Student: One isoleucine stands out on this target: it is greasy and exposed at the binding site, yet has charged residues close by in the chain. The target is a zinc-binding protein from Bacteria, perhaps only one domain of it, and the binder is a 74-residue minibinder. Here are the two chains.
Target: MKKVIVLPCSGIGKPAGEIGRQAAYTLADQLRPEQCVRICLARLMIDEPDSVSLVRDNLVITLDGCPEDCARKNVERIKNKVNHAFHVTDFMNQFPELKPEGILNLGEDGSHLATRLAEHLAAEVDRLTGEGA
Starting binder: MRDYINRAKALLLRRFGDPEAIELVERLAERGISDSKLREQVVDVILDMAVKYGVSVSELIKDDFPELVREASQ

Here is the predicted structure of the unmutated complex.
Amino acid sequence: MKKVIVLPCSGIGKPAGEIGRQAAYTLADQLRPEQCVRICLARLMIDEPDSVSLVRDNLVITLDGCPEDCARKNVERIKNKVNHAFHVTDFMNQFPELKPEGILNLGEDGSHLATRLAEHLAAEVDRLTGEGA
Amino acid sequence: MRDYINRAKALLLRRFGDPEAIELVERLAERGISDSKLREQVVDVILDMAVKYGVSVSELIKDDFPELVREASQ
Repeated sequence: MKKVIVLPCSGIGKPAGEIGRQAAYTLADQLRPEQCVRICLARLMIDEPDSVSLVRDNLVITLDGCPEDCARKNVERIKNKVNHAFHVTDFMNQFPELKPEGILNLGEDGSHLATRLAEHLAAEVDRLTGEGA
Repeated sequence: MRDYINRAKALLLRRFGDPEAIELVERLAERGISDSKLREQVVDVILDMAVKYGVSVSELIKDDFPELVREASQ
């Protein structure tokens, strides 16, 4: 059975990076631990064989916090298709009243954004893993 | 940039004792990516290890982690 690889970008300078990381942690470690595997972008960047194989052989969601799309681009170096390339800022813009406090200490609002993003992504994981496929 | 890498490796060793994390950072440094992106990747590795080992960010601030983050966010 294919897994869904959850790959957040490594962004540090804006809250969107940490929101994506926290969403990936919550999704893979709590909401869908049997369906998801999260990997660190650094392991893909060094061509770690296990990480490359995971990305090549499974479904992939990327979470990018900035328009450079580093997570998406690193997956595309390995395979033709990212199953969903998500922009964290697009999600944040749907909740303009929620204001992250800092780039790593997100505060209550930023943590809520990360949790809501994880819940949104859990529905996407269900769709991709074929409760309807 | 070598100084940044050495500080990060010292933190990883002191807090986690995981030689694979040290190796990951060295292999990243060898990939020829820009200094700016390398700093981001290194902080991301530290954050990933913190999750893996259950170490809070508030434990990390007792080291030079805030300086590593500040330098990576510029």
How does the binder treat that isoleucine?

Tutor: It is target Ile46, and the binder's helix 2 covers it with Leu24, Arg27, Leu28 and Arg31. Arg31 also forms a salt bridge with target Asp47. Helix 3 runs over another part of the site, where Asp44 pairs with target Arg21 and Asp48 with target Arg38. Helix 5 adds Phe65 and Val69 against target Leu104. The structures are modelled, and each verdict on binding is a prediction drawn from the modelled interface, not a measurement.

Student: The first candidate is Leu24Tyr + Val43Ile. Leu24 touches target Ala42, Arg43 and Ile46, while Val43, on helix 3, touches target Ile12. Does the pair confer improved recognition of the target?

Tutor: No, recognition is predicted to worsen, and by a lot, so the starting design remains the parent. The model settles on no reliable placement for this variant, so its contacts can't be compared. Both new side chains are larger, which may be the trouble, but the pair doesn't show which one matters.

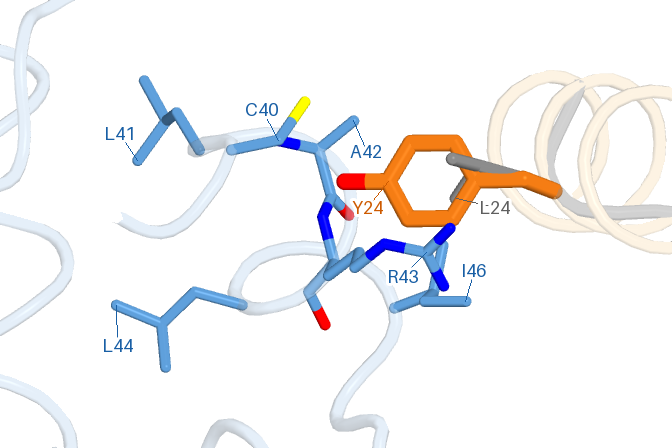
Leu24Tyr laid onto the parent's pose, near target Ala42, Arg43 and Ile46, with the old side chain gray, the new one orange and the target blue. These views use one predicted model apiece and draw its polar contacts as dashes; some don't hold up in repeat predictions, and the text doesn't count them.

Student: Next is Lys37Arg + Glu40Asp, both on helix 3. Lys37 has a salt bridge with target Glu68, and Glu40 rests on target Ile12. Is this favourable or unfavourable for binding?

Tutor: Unfavourable, by prediction, so the parent stays. Yet the contacts look richer. Arg37 keeps the salt bridge and adds target Met45 and Cys70, while Asp40 hydrogen-bonds to the backbone of target Gly11 and Ile12. The contacts don't explain the loss.

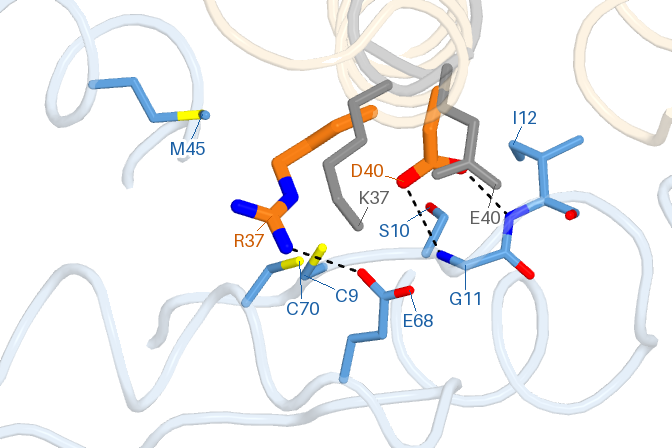
Lys37Arg and Glu40Asp beside target Gly11, Ile12, Met45, Glu68 and Cys70.

Student: Then Leu24Phe + Asp44Ile. Leu24 has the same three neighbours as before, and Asp44 touches target Ser10 and holds the salt bridge with target Arg21. Is this variant worth pursuing for binding?

Tutor: No, it is predicted to bind much worse, and the parent is unchanged. Phe24 keeps all of Leu24's neighbours. Ile44 still touches Ser10 and Arg21, but an uncharged side chain can't keep the salt bridge. That loss probably hurts, though Phe24 may share the blame.

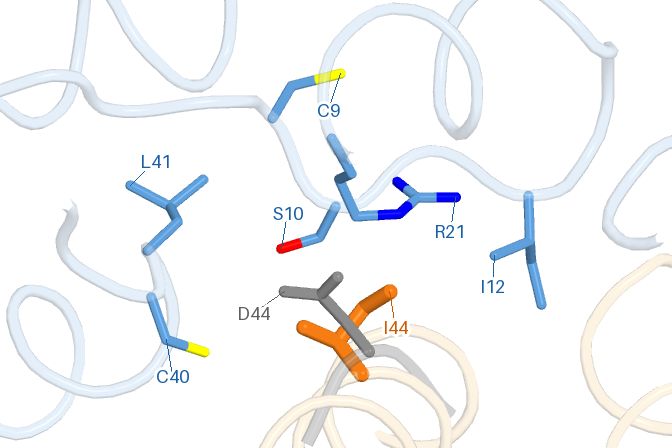
Asp44Ile beside target Ser10 and Arg21.

Student: Position 24 comes up again in Leu24Ile + Ile61Leu. Ile61, on helix 4, has no steady contact with the target. Does this pair improve recognition?

Tutor: Yes, recognition is predicted to improve, and both mutations carry forward into a new parent. Ile24 still covers target Arg43 and Ile46 but gives up Ala42, and Leu61 touches nothing steadily. The contacts don't explain the gain, and the credit can't be divided. Ile24 does at least keep the spot greasy.

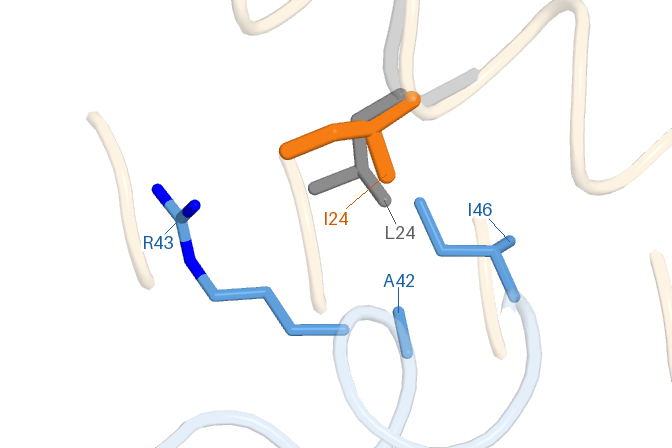
Leu24Ile beside target Ala42, Arg43 and Ile46.

Student: On that new parent, Val43Leu is tried alone. Val43 touches target Ile12. Favourable or unfavourable?

Tutor: Unfavourable, according to the prediction, and the parent stands. Leu43 still meets Ile12, but the binder's Leu47 loses its contact with target Leu104. The larger side chain may fit less comfortably here.

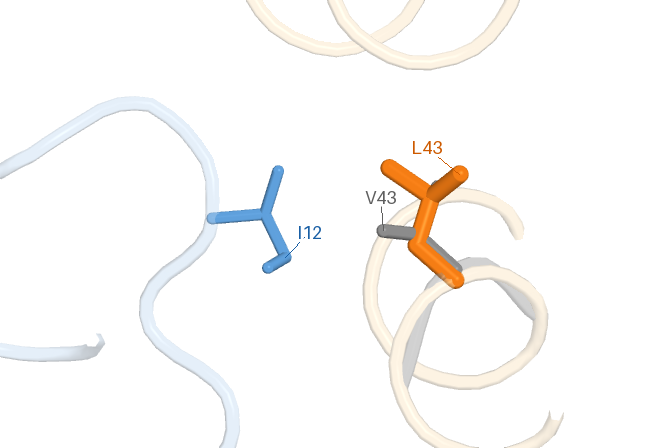
Val43Leu beside target Ile12.

Student: Val69Thr moves to helix 5, where Val69 rests against target Leu104. Is it worth pursuing?

Tutor: Not on this prediction: binding is expected to be much worse, so the parent is kept. Thr69 has no steady target contact, and neighbouring Phe65 loses Leu104 as well. Thr is more polar than Val, which probably suits a greasy partner less well.

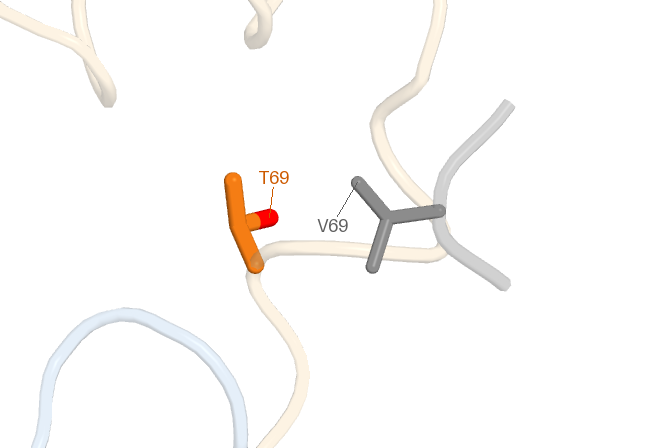
Val69Thr, with the parent binder laid onto the new pose and no target residue close enough to be drawn.

Student: Now Val51Trp, near the end of helix 3. Val51 touches target Tyr25. Does a big aromatic ring there improve recognition?

Tutor: No, the model predicts a large worsening, and the parent remains. Trp51 keeps Tyr25 and even gains a hydrogen bond to target Asp29. Meanwhile Lys37 loses its salt bridge with Glu68, and Asp44 its hydrogen bond to Ser10. Trp is probably too bulky for this spot.

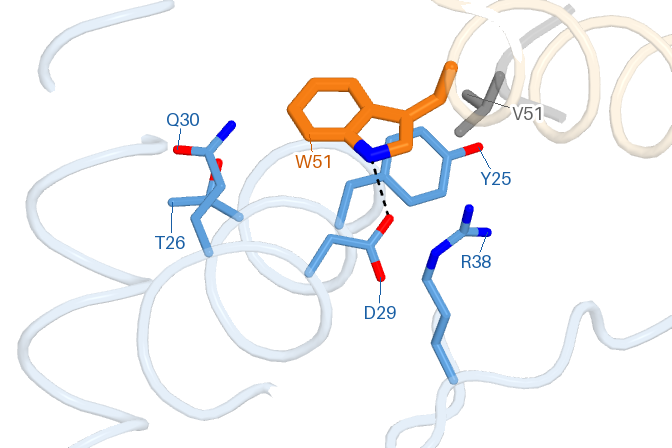
Val51Trp beside target Tyr25 and Asp29.

Student: Ser73Tyr is in the loop near the binder's end. Ser73 only grazes target Ile12, Gly13 and Ile103. Is the change favourable?

Tutor: Unfavourable, with a large predicted loss, so nothing is carried forward. Tyr73 makes hydrogen bonds to the backbone of target Ser10 and Ile12 and sits against Ile12 and Gly13. On contacts alone it looks like a gain, so they don't account for the result.

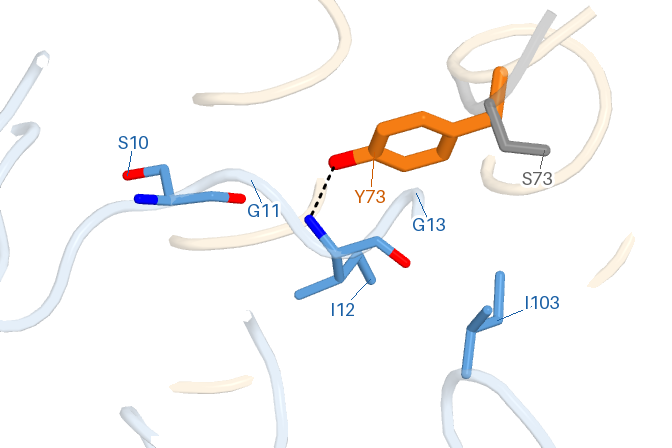
Ser73Tyr beside target Ser10, Ile12 and Gly13.

Student: Val51Ala goes the other way in size at the residue facing target Tyr25. Is this variant worth pursuing?

Tutor: Yes, it is predicted to bind better, and Ala51 joins the parent. Ala51 still touches Tyr25, and the backbone of Asp48 now hydrogen-bonds to Tyr25. There are losses too: Asp44's hydrogen bond to Ser10 and Leu47's contact with Leu104. A small side chain seems to suit this position, which agrees with the Trp result.

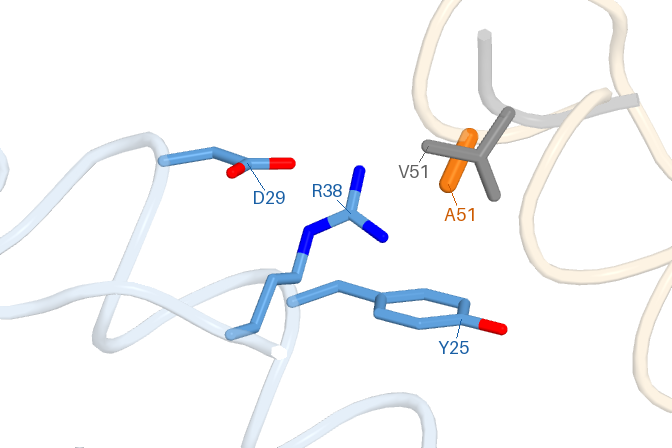
Val51Ala beside target Tyr25.

Student: With Ala51 in place, the next candidate is Asp3Glu + Arg27Glu. Asp3, on helix 1, has no steady target contact. Arg27 lies on target Ile46 and hydrogen-bonds to its backbone. Does the pair improve recognition?

Tutor: No, recognition is predicted to be much worse, and the parent holds. The model offers no dependable pose, so new contacts can't be read. Arg27Glu reverses a charge at the interface and looks the likelier cause, but this pair can't prove it.

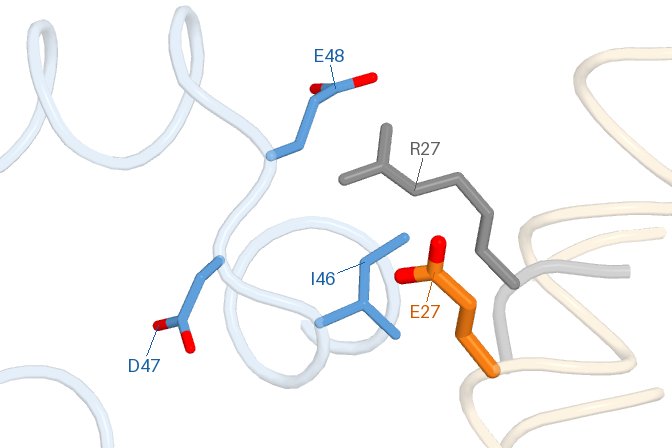
Arg27Glu near target Ile46, Asp47 and Glu48.

Student: Val43Leu returns, now alongside Ala51. Val43 still touches target Ile12. Favourable or unfavourable this time?

Tutor: Unfavourable again, and the predicted loss is now large, so Val43 stays in the parent. Leu43 reaches Ile12 and Asp44 gains a hydrogen bond to Ser10. But Glu40 loses Ile12, and Phe65 loses Leu104. As before, the extra size is a plausible reason.

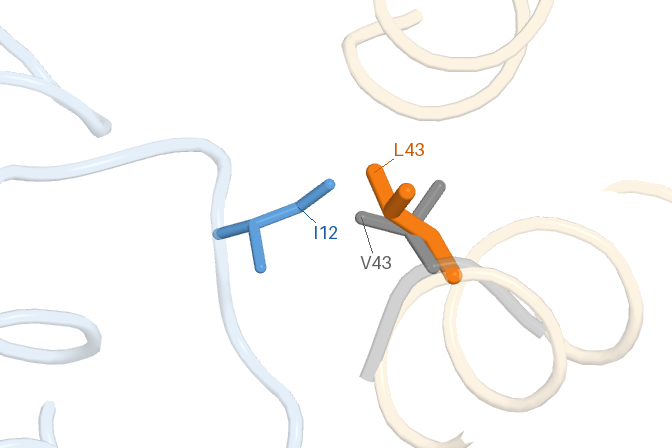
Val43Leu in the Ala51 parent, beside target Ile12.

Student: Glu20Leu + Asp44Gln removes two acids. Glu20, on helix 2, has a salt bridge with target Arg43 but sits near the like-charged Glu48. Asp44 touches target Ser10 and pairs with Arg21. Is it worth pursuing?

Tutor: No, binding is predicted to be much worse, and the parent is unchanged. Leu20 rests on Arg43 and Glu48. Gln44 hydrogen-bonds to the backbone of target Pro8, Cys9 and Leu41, but the salt bridge with Arg21 is gone. Losing two charge pairs is a likely reason, though the share of each is unknown.

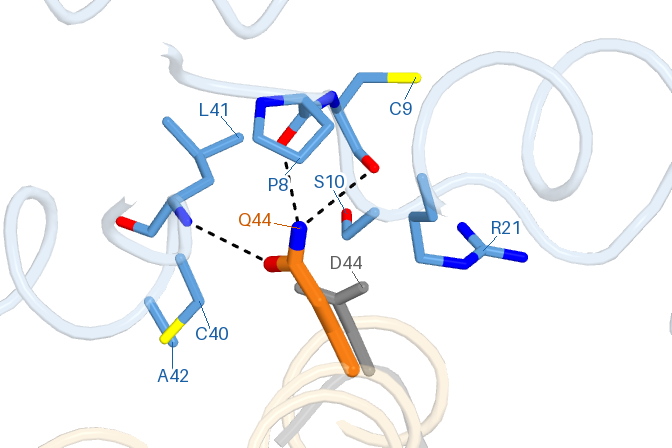
Asp44Gln beside target Pro8, Cys9, Ser10, Arg21 and Leu41.

Student: Lys37Arg comes back with a new partner, Gln41Asp. In this parent Lys37 only brushes target Cys70, while Gln41 hydrogen-bonds to target Ser10 and touches Met45. Does recognition improve?

Tutor: No, a large worsening is predicted, and the parent stays. Arg37 gains a hydrogen bond to Ser10, and Asp41 keeps both of Gln41's contacts. Ile33 loses Met45 and Glu40 loses Ser10, but these changes don't clearly explain so large a drop.

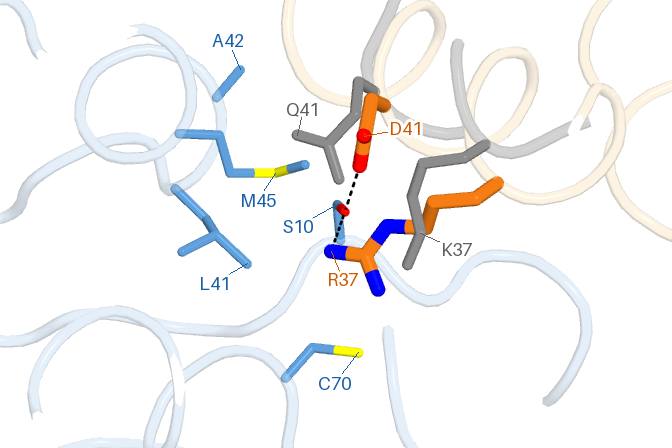
Lys37Arg and Gln41Asp beside target Ser10, Met45 and Cys70.

Student: What about Glu40Gln + Met49Trp? Glu40 touches target Ser10, Gly11 and Ile12, and Met49, also on helix 3, just grazes target Arg43. Favourable or unfavourable?

Tutor: Neither; the prediction is about level with the parent, which is kept. Gln40 hydrogen-bonds to Ser10 but gives up Gly11 and Ile12. Trp49 makes only slight contact with Cys40 and Arg43. The new hydrogen bond may offset what Gln40 loses.

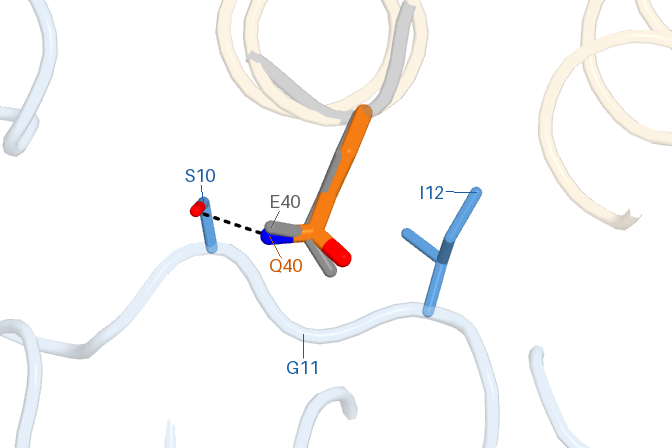
Glu40Gln beside target Ser10, Gly11 and Ile12.

Student: Arg27Phe + Leu47Ile changes two contact residues. Arg27 holds target Ile46 and its backbone, and Leu47, on helix 3, touches target Arg21. Is this variant worth pursuing?

Tutor: No, it is predicted to bind much worse, so the parent survives. No trustworthy pose comes out for either new side chain. Phe can't replace Arg27's charge or its hydrogen bond, which may matter, but Leu47Ile could contribute.

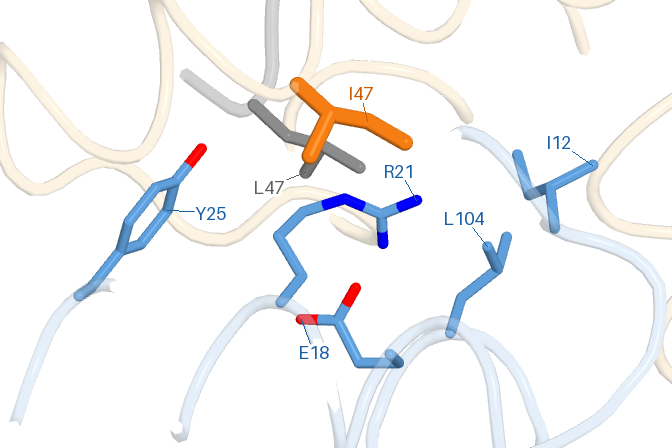
Leu47Ile near target Ile12, Glu18, Arg21, Tyr25 and Leu104.

Student: Ile24Tyr + Gln41Tyr brings in two aromatic rings. Ile24 covers target Arg43 and Ile46, and Gln41 hydrogen-bonds to target Ser10 and touches Met45. Does that improve recognition?

Tutor: No, recognition is predicted to fall a long way, and the parent is unchanged. Tyr24 adds target Glu48, and Tyr41 spreads over Ser10, Leu41, Ala42 and Met45 but loses the hydrogen bond to Ser10. Ile33 loses Met45, and Glu40 loses Ser10 and Gly11. The added bulk may be displacing neighbours.

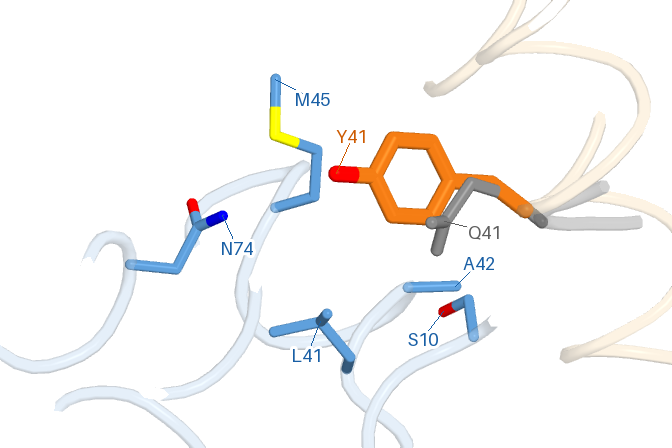
Gln41Tyr beside target Ser10, Leu41, Ala42 and Met45.

Student: Glu20Arg + Ser73Val revisits two positions. Glu20 pairs with target Arg43 near Glu48, and Ser73 grazes target Ile12, Gly13 and Ile103. Favourable or unfavourable?

Tutor: Neither; it looks neutral by prediction, and the parent stays. Arg20 now pairs with Glu48 and sits near the like-charged Arg43, while Val73 rests on Ile12. One salt bridge is traded for another, which may be why little changes.

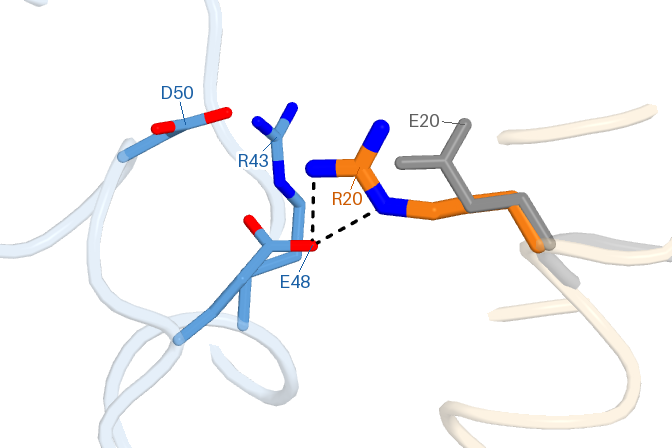
Glu20Arg beside target Arg43 and Glu48.

Student: Arg27Glu now appears by itself. Arg27 still lies on target Ile46 and hydrogen-bonds to its backbone. Is it worth pursuing alone?

Tutor: No, it is predicted to bind much worse even alone, and Arg27 remains in the parent. Again there is no reliable pose to read. A negative side chain close to target Asp47 and Glu48 probably meets repulsion.

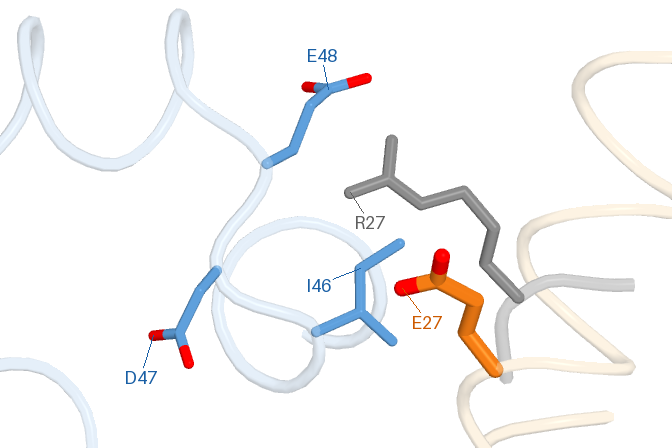
Arg27Glu as a single mutation near target Ile46, Asp47 and Glu48.

Student: And Ile24Gln + Leu28Phe, both on helix 2? Ile24 covers target Arg43 and Ile46, and Leu28 covers Ala42 and Ile46. Does the pair improve recognition?

Tutor: No, recognition is predicted to be much worse, and the parent is kept. Neither new side chain gets a dependable placement. Gln is a polar replacement in a greasy patch, which may be costly, but Leu28Phe can't be cleared.

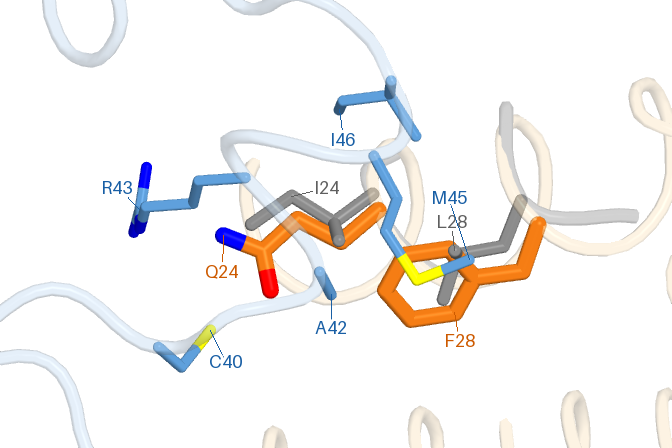
Ile24Gln and Leu28Phe laid onto the parent's pose, near target Ala42, Arg43 and Ile46.

Student: So which design is the overall best?

Tutor: The parent carrying Leu24Ile, Ile61Leu and Val51Ala, which is predicted to bind better than the starting design.
Final binder: MRDYINRAKALLLRRFGDPEAIEIVERLAERGISDSKLREQVVDVILDMAAKYGVSVSELLKDDFPELVREASQ

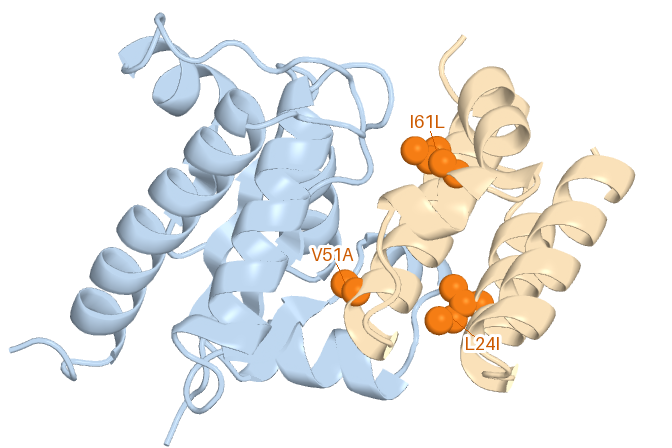
The whole final complex, with the target pale blue, the binder pale orange and the side chains that differ from the start shown as orange spheres.

Student: What does this target want from a binder, then?

Tutor: Around target Ile46, the predictions favor a greasy side chain at 24, with Ile preferred. Tyr, Phe and Gln all fare much worse there, though always alongside another mutation. Position 27 should stay Arg: Glu fails even alone, and Phe fails in a pair. Leu28 and Arg31 complete this patch. Leu28 is tested only in a pair and Arg31 not at all, so keeping them is the cautious choice.

On helix 3, size matters. Position 51, facing target Tyr25, favors small Ala over Val and rejects Trp. Position 43, against target Ile12, favors Val over Leu. An acid at 44 pairs with target Arg21, and both uncharged replacements do much worse, though each comes with a partner. Gln41 also looks worth keeping, with the same doubt. Asp48, paired with target Arg38, is untested.

On helix 5, Val69 should stay greasy against target Leu104. The edges are more forgiving: Glu20Arg with Ser73Val, and Glu40Gln with Met49Trp, are predicted to be neutral. Even there, Tyr at 73 is strongly disfavored.

The broad caution is that more contacts don't guarantee a better prediction. Avoid adding bulk where the fit is already close, and avoid giving up the charges that answer the target's own.